Editing an antibody Fv against a HigA family antitoxin

The target is a HigA family addiction module antitoxin from Erwiniaceae: MNYPRKSPHPGRYIAEEMPELQLDKVTLAERLGISVDQLDSLINGCSDVTPTLAVKLAETIGSTPEMWMRLQQSYTASHS

The starting Fv, numbered sequentially along each chain (H: marks heavy, L: marks light, and target residues have no prefix): VH: EVQLVESGGGLVQPGGSLRLSCAASGFTISEYDMHWVRQAPGKGLEWVASISADGDSTSYADSVKGRFTISADTSKNTAYLQMNSLRAEDTAVYYCARFDETALDYWGQGTLVTVSS VL: DIQMTQSPSSLSASVGDRVTITCRASQSIFKSLAWYQQKPGKAPKLLIYSATSLQSGVPSRFSGSRSGTDFTLTISSLQPEDFATYYCQQHLDLPFTFGQGTKVEIK

Folding the sequences together gives this model.
């Protein structure tokens, strides 16, 4: 039987980067164009990174929209 | 105790083939992504290939894509690297290592592959 | 691909010196960076994972730090057994990529 490796949800990277960038949830949610509740959902692994959000994450946190989508795709594949 | 032991290296002519083995003990390879990393004499480290813990996903460096195949046999707790169409620039010590989601935390001692006419 | 630029390529130091090695990633890799030590004829050995976390069994004179895409390995007081080559490595995305290495030699 498979013993699948579980890829981290992209929200883990968001949470890890907030202290590095000195961003609180209110400020980050505003820059991402989402509510604090939606940001909490992302961080807790309860919602997906969409292509529109990937662009905002790249602009706000860093990396590229393509990387954010690959992180989401990896998570989804390891949890299907 | 976690151990990885590579074998199967040797001298081969350009265009030839070799199969490397990575025998694991102290852990089950189906629980970790397994990787091959090589180091040409006097050079740095170069990632070569990986296989996911479940065996379903493989990835290769551009320099080896189409020539090398990574695989795993969970019944033998062993990963493999099949190397075909070998070139002089493939000459290196080949290491296998396991990935624990944060790093390549355990490495084998390596096996030397020499591709020389 | 994510490129890792490591500096310096070599350095000479005396026992007891503070040694600093840096890596810069070509794009954000978050904390997905590891540091390895390699002695001649041996496999690399993990020192630091997640940019700043010390691997079990590694002496506390080794430390890692991060500022944005700049990462630093520090040896606070160099010991004779620390003369080796050091590599940084990103694992955010495949292909995993390494810095070109820093050889630390006896002065």
């Amino acid at each position: 039987m498979n013993y699948p490796r579980k890829s981290p949800h992209p929200g883990r990277y968001i949470a890890e980067e907030m202290p590095e960038l000195q961003l609180d949830k209110v400020t980050l949610a505003e820059r991402l164009g989402i509510s604090v509740d939606q940001l909490d959902s992302l961080i807790n692994g309860c919602s997906d990174v969409t292509p529109t959000l990937a662009v905002k994450l790249a602009e706000t946190i860093g990396s590229t929209p393509e990387m954010w989508m690959r992180l989401q795709q990896s998570y989804t594949a390891s949890h299907s | 105790e976690v151990q990885l032991v590579e074998s199967g290296g040797g001298l081969v002519q350009p265009g030839g083939s070799l199969r490397l083995s990575c025998a694991a003990s102290g852990f089950t390879i189906s629980e970790y992504d397994m990787h091959w990393v090589r180091q040409a004499p006097g050079k740095g480290l170069e990632w070569v290939a990986s296989i996911s813990a479940d065996g379903d996903s493989t990835s290769y460096a551009d320099s080896v894509k189409g020539r090398f195949t990574i695989s795993a046999d969970t019944s033998k707790n062993t990963a493999y690297l099949q190397m075909n169409s070998l070139r002089a620039e493939d000459t290196a010590v080949y290491y296998c290592a396991r990935f624990d989601e944060t790093a390549l935390d355990y490495w084998g001692q390596g096996t030397l592959v020499t591709v020389s006419s | 691909d994510i490129q890792m630029t490591q500096s310096p390529s070599s350095l000479s130091a005396s026992v007891g010196d503070r040694v600093t090695i840096t890596c810069r990633a070509s794009q954000s890799i978050f904390k997905s960076l590891a540091w390895y030590q390699q002695k001649p004829g041996k496999a690399p050995k993990l020192l630091i994972y997640s940019a700043t976390s010390l691997q079990s069994g590694v002496p506390s004179r080794f430390s890692g730090s991060r500022s944005g895409t700049d990462f630093t390995l520090t040896i606070s007081s160099l010991q004779p057994e620390d003369f080796a080559t050091y590599y940084c490595q990103q694992h955010l995305d495949l292909p995993f990529t390494f810095g070109q290495g820093t050889k630390v030699e006896i002065k």

The structures and the effect of every edit are computed predictions, not measurements.

1. Predicted binding verdict for L:S32->E: about steady. The serine, in CDR-L1, only grazes Y13. Glutamate reaches far enough to pack against that ring, but it also brings a negative charge close to E16. The extra contact and the repulsion may roughly cancel. The starting design remains the incumbent.

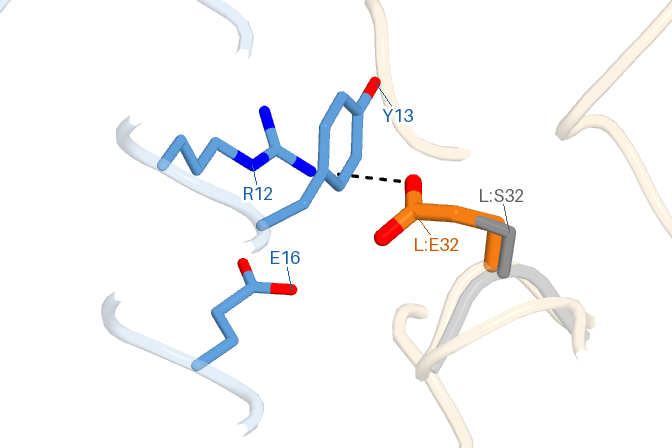
L:S32->E beside R12, Y13 and E16, with the old side chain gray, the new one orange and the target's residues blue. These views use one predicted model apiece and draw its polar contacts as dashes; the text counts only contacts that most of the models share.

2. With L:S28->Y, the binder is predicted to hold the target more tightly. This CDR-L1 serine rests against the loop residues G62 and S63. Tyrosine keeps both contacts and also reaches the helix residue E17, packing against it and forming a hydrogen bond, while nearby L:F30 picks up L71. A ring with a polar tip seems well suited to bridging loop and helix. This mutant becomes the incumbent.

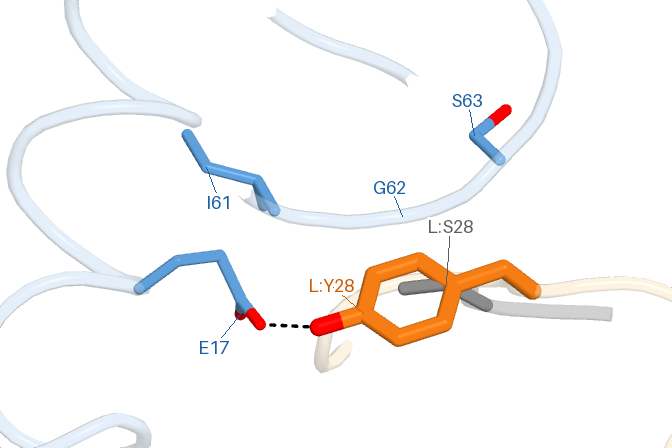
L:S28->Y with E17, I61, G62 and S63.

3. The H:A103->G/L:H91->D/L:L92->F mutant is expected to bind less tightly than the incumbent. Positions H:103 (CDR-H3) and L:91 (CDR-L3) make no consistent target contact before or after. At L:92, phenylalanine keeps the leucine's contacts with Y13 and M67 and adds L71, and the binder shifts on the target. Added contact does not explain a loss, and this mutant cannot separate the three edits. None is kept.

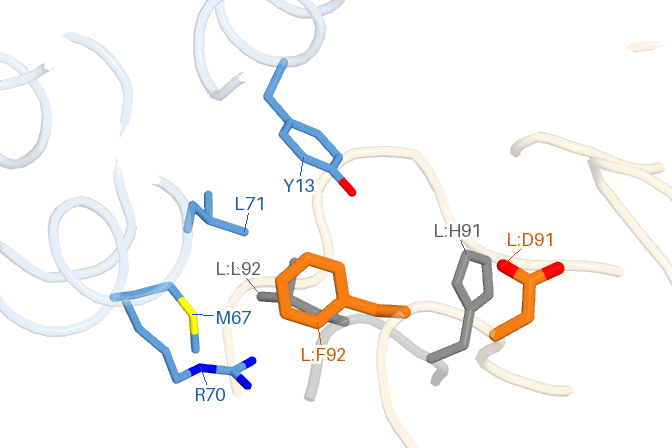
L:L92->F and L:H91->D with Y13, M67, R70 and L71.

4. Once L:Y28->I is made, the modelled interaction weakens. Isoleucine still lies against E17, G62 and S63, but it cannot hydrogen bond to E17. The pose moves, L:F30 loses L71 and L:L92 loses Y13, although H:E101 gains contacts with R5 and S7. Hydrophobic bulk alone appears insufficient at L:28, so tyrosine stays.

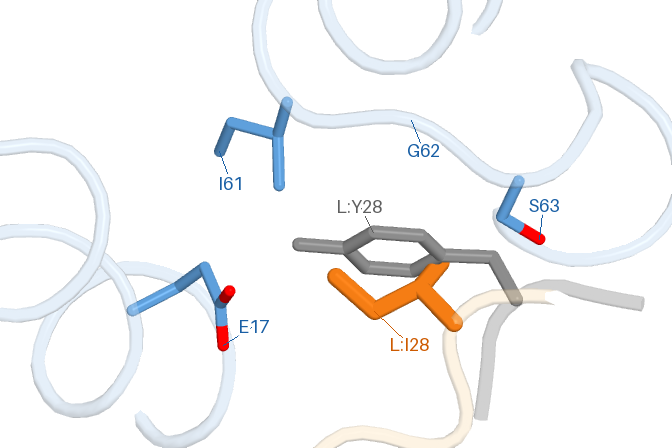
L:Y28->I with E17, I61, G62 and S63.

5. The L:D93->E mutant shows essentially unchanged predicted binding. The CDR-L3 aspartate packs against R70 and forms a salt bridge with it, and glutamate keeps only the bridge. In a shifted pose, L:L92 gains L71, H:E101 gains a backbone hydrogen bond to R12, and L:Y28 loses G62. The charge pair seems to tolerate either length of acid. The incumbent keeps its aspartate.

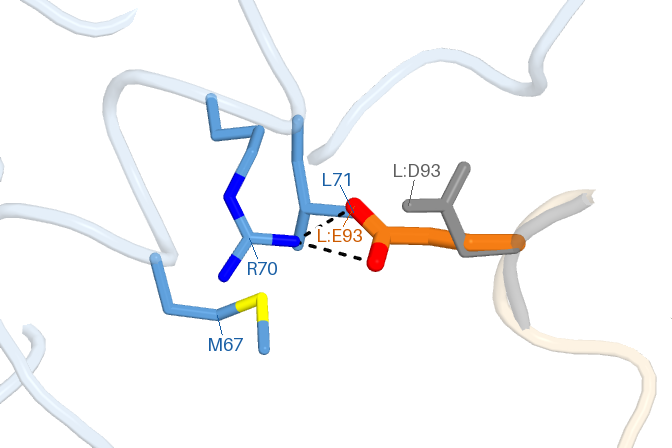
L:D93->E with M67, R70 and L71, the old binder overlaid on the new pose.

6. Mutant L:Y28->R: predicted binding is diminished. Arginine forms a salt bridge with E17, which sounds like an upgrade on a hydrogen bond, but the packing against E17, G62 and S63 disappears and the binder shifts. A charge pair on a flexible side chain apparently cannot replace the ring's broad contact. Tyrosine stays.

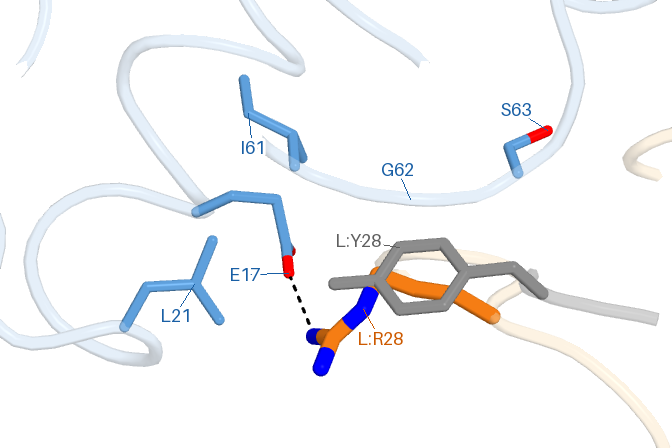
L:Y28->R with E17, L21, I61, G62 and S63.

7. For H:E101->G/L:Y28->N/L:L92->I, the computed verdict is much worse binding. Glycine removes the salt bridge that H:E101, in CDR-H3, makes with R12 in the incumbent. Asparagine keeps the hydrogen bond to E17 but none of the tyrosine's packing. Isoleucine retains Y13 and M67 and adds L71, which L:F30 loses as the pose moves. The missing bridge and ring are both plausible causes, but neither is isolated. All three edits are dropped.

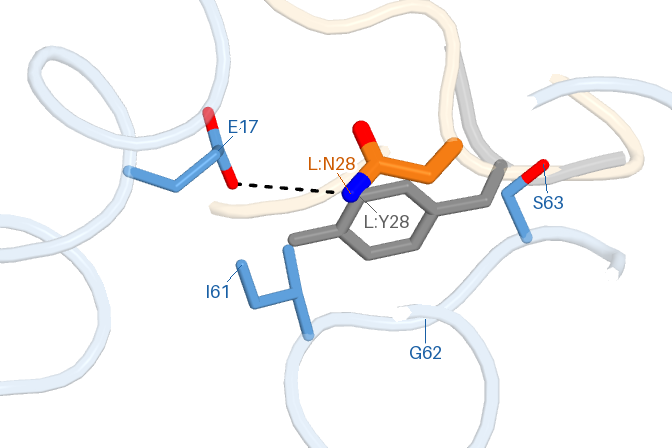
L:Y28->N with E17, I61, G62 and S63.

8. With H:Y32->N/H:E101->D/L:F30->Y, the binder is predicted to hold the target far more loosely. No reliable pose emerges, so only the old contacts can be read. H:Y32, in CDR-H1, has no consistent partner, H:E101 pairs with R12, and L:F30 nestles among Y13, E17, S63, W68 and L71. A hydroxyl could be awkward in that largely hydrophobic site, though any of the edits might be responsible. The incumbent stands.

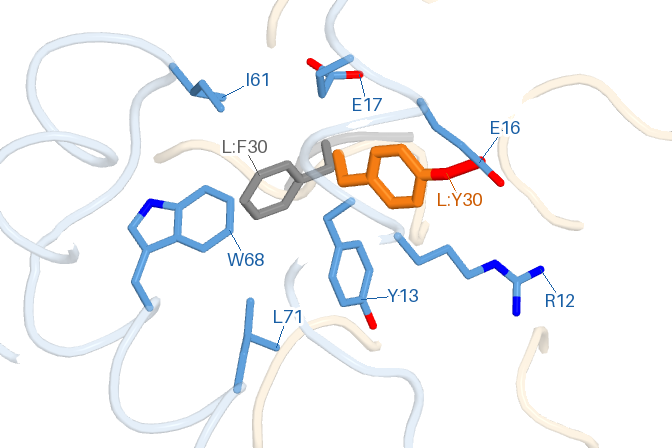
L:F30->Y with R12, Y13, E16, E17, I61, W68 and L71.

9. The H:D33->W/L:K31->R/L:L94->S mutant is expected to bind more tightly than the incumbent. H:D33, in CDR-H1, pairs with R5 in the starting design but has no stable contact in the incumbent. Tryptophan hydrogen bonds to the R5 backbone, and neighbors H:E31 and H:Y32 gain hydrogen bonds to R5 too. Arginine at L:31 keeps the lysine's salt bridge to E20 without its packing, while L:94 makes no lasting contact either way. The new hold on the target's N-terminal loop is the likeliest explanation, although no single edit can claim the gain. All three are carried forward.

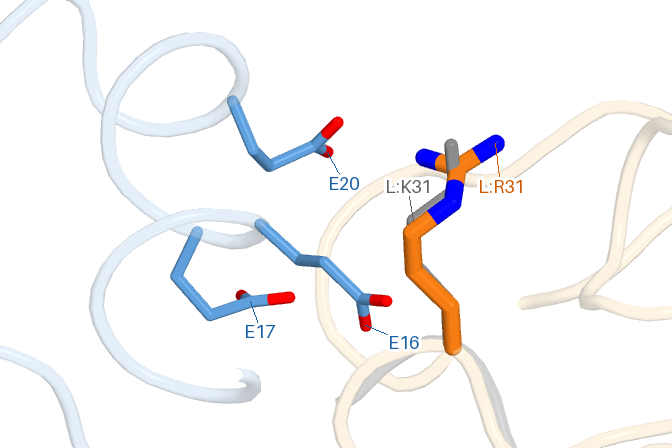
L:K31->R with E16, E17 and E20.

10. Once H:S30->L/H:W33->L/L:F30->V is made, the predicted interaction is severely undermined, and the binder has no trustworthy placement. In the incumbent, H:S30 just brushes P4, H:W33 bonds to the R5 backbone, and L:F30 fills the site by Y13 and W68. Leucine cannot donate the tryptophan's hydrogen bond and valine is much smaller than phenylalanine, so both chains may lose a foothold at once. Nothing is kept.

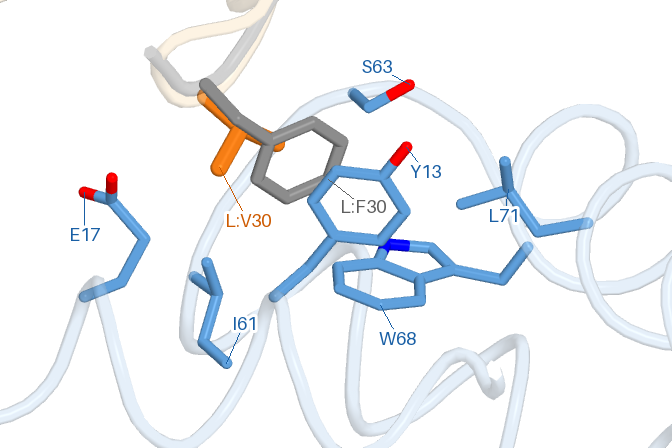
L:F30->V with Y13, E17, I61, S63, W68 and L71.

11. The L:L92->F mutant, now a single edit, shows far poorer predicted binding. As in mutant 3, the ring adds L71 to the leucine's contacts with Y13 and M67. Across the interface, however, H:E31 and H:Y32 lose their hydrogen bonds to R5. Perhaps the larger side chain changes the fit enough to loosen the heavy chain, in which case a local gain has a distant cost. Leucine stays.

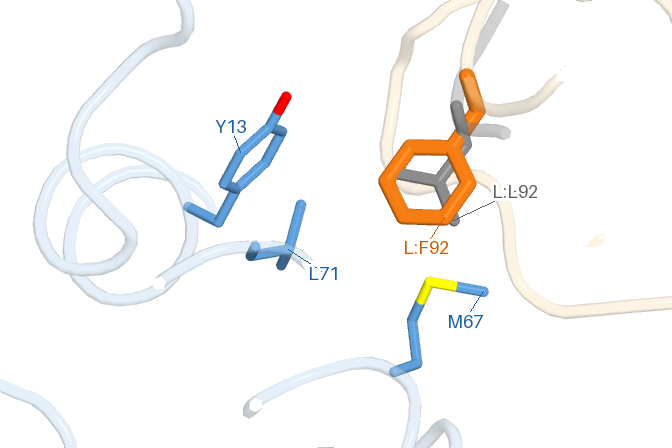
L:L92->F with Y13, M67 and L71.

12. Mutant L:H91->D, also alone: modelled binding drops. Neither side chain holds a contact with the target, so direct contacts do not explain this. Elsewhere L:R31 gains packing against E16, but H:E31 loses its backbone hydrogen bonds with R5 and H:A53 loses P4. The histidine may help support the shape of the binding loops, and it is retained.

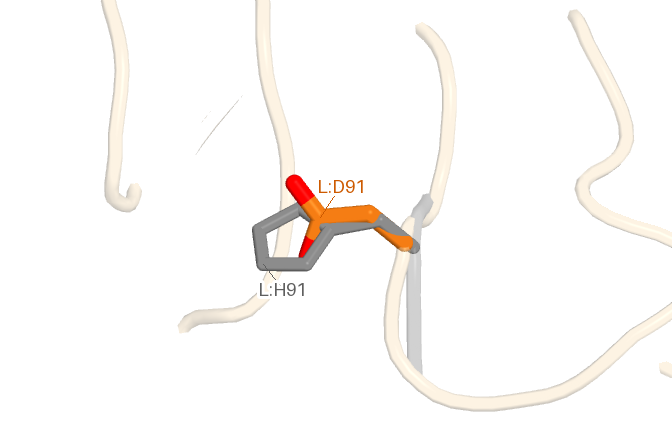
L:H91->D, with no target residue near enough to be drawn.

13. Predicted verdict for L:F30->I: binding is much worse. The phenylalanine touches Y13, E17, S63, W68 and L71, whereas the isoleucine mutant finds no dependable pose. Isoleucine is hydrophobic too, so the site probably needs the size and flat face of a ring beside its two aromatic residues. The incumbent is unchanged.

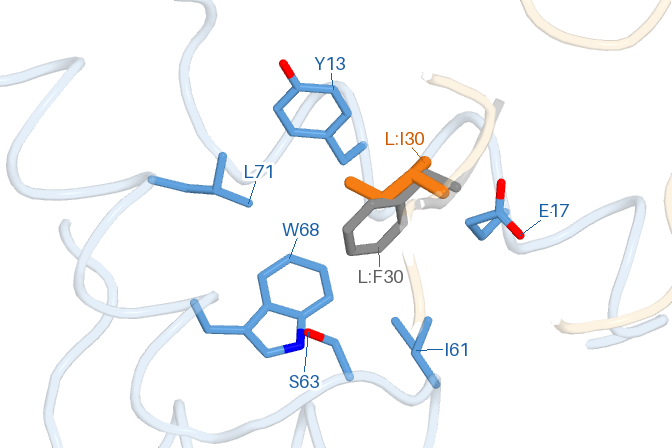
L:F30->I with Y13, E17, I61, S63, W68 and L71.

14. With L:F30->K, the binder is expected to bind far more loosely, again without a credible pose. Lysine could in principle pair with E16 or E17, but it gives up the ring and puts a charge beside W68 and L71. These two single edits suggest that changing L:F30 may also have contributed in mutants 8 and 10. Phenylalanine stays.

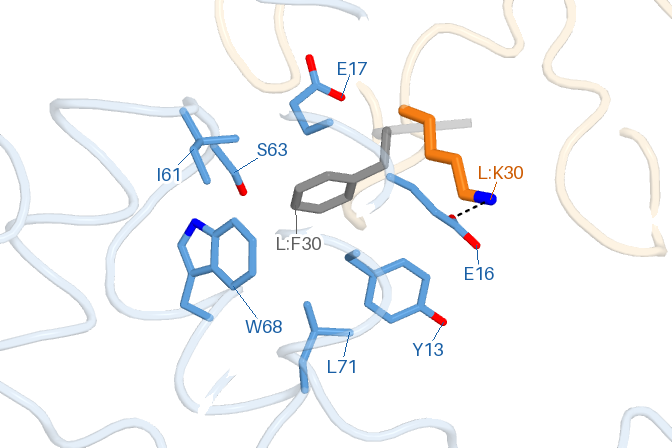
L:F30->K with Y13, E16, E17, I61, S63, W68 and L71.

15. The H:E101->D mutant is predicted to bind more tightly than the incumbent. In the current pose, the glutamate packs against R5 without a salt bridge. Aspartate keeps the packing and forms the bridge, presumably because the shorter side chain places its carboxylate better. H:T28 also gains packing and a hydrogen bond with N2, while L:Y28 loses a contact with I61. The same edit appears in mutant 8, with two others and on an earlier background, so a group's outcome can mislead about one member. This mutant becomes the incumbent.

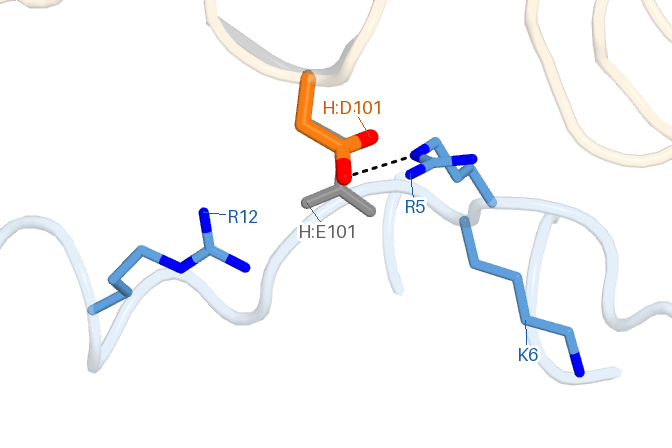
H:E101->D with R5, K6 and R12.

16. Once L:R31->Y is made, the computed interaction is greatly weakened. The CDR-L1 arginine's salt bridge with E20 becomes a hydrogen bond from a neutral tyrosine. In addition, L:F30 loses S63 and H:T28 loses its packing against N2. With E16, E17 and E20 clustered here, positive charge probably matters, and both lysine and arginine supply it. Arginine stays.

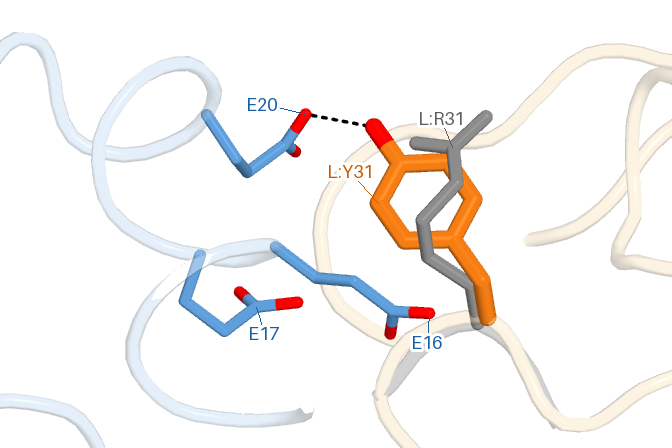
L:R31->Y with E16, E17 and E20.

The best design overall is mutant 15, which carries H:D33->W/H:E101->D/L:S28->Y/L:K31->R/L:L94->S. Its interface is modelled with confidence, and it is predicted to bind far better than the start.

Its sequence: VH: EVQLVESGGGLVQPGGSLRLSCAASGFTISEYWMHWVRQAPGKGLEWVASISADGDSTSYADSVKGRFTISADTSKNTAYLQMNSLRAEDTAVYYCARFDDTALDYWGQGTLVTVSS VL: DIQMTQSPSSLSASVGDRVTITCRASQYIFRSLAWYQQKPGKAPKLLIYSATSLQSGVPSRFSGSRSGTDFTLTISSLQPEDFATYYCQQHLDSPFTFGQGTKVEIK

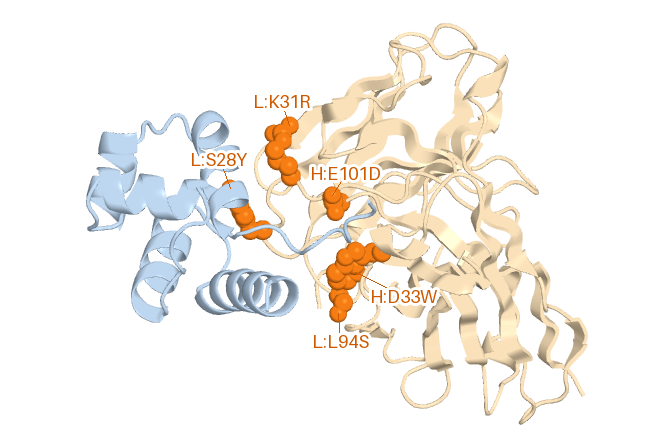
The whole final complex, with the target pale blue, the binder pale orange and side chains that differ from the start as orange spheres.

The predictions favor a binder that holds two parts of this target together. On the helical face, they favor phenylalanine at L:30 against Y13, W68 and L71, and leucine at L:92 against Y13 and M67. At L:28 they favor tyrosine, which both packs on G62 and S63 and hydrogen bonds to E17. Complementary charges surround these contacts: a basic residue at L:31 for E20, the unedited framework residue L:R66 for E17, and either acid at L:93 for R70.

On the N-terminal loop, the favored arrangement centers on R5, with aspartate at H:101 pairing with its side chain and H:E31 and H:W33 bonding to its backbone. H:T28 on N2, and H:A53 and H:D54 on P4, complete that hold.

The predictions argue against removing the ring at L:30, enlarging L:92 to phenylalanine, swapping the charge at L:31 for tyrosine, or keeping only the packing or only the polar contact at L:28. They also disfavor aspartate at L:91, even though that position makes no direct contact. An edit that adds a contact in one region is worth checking for what it costs in the other.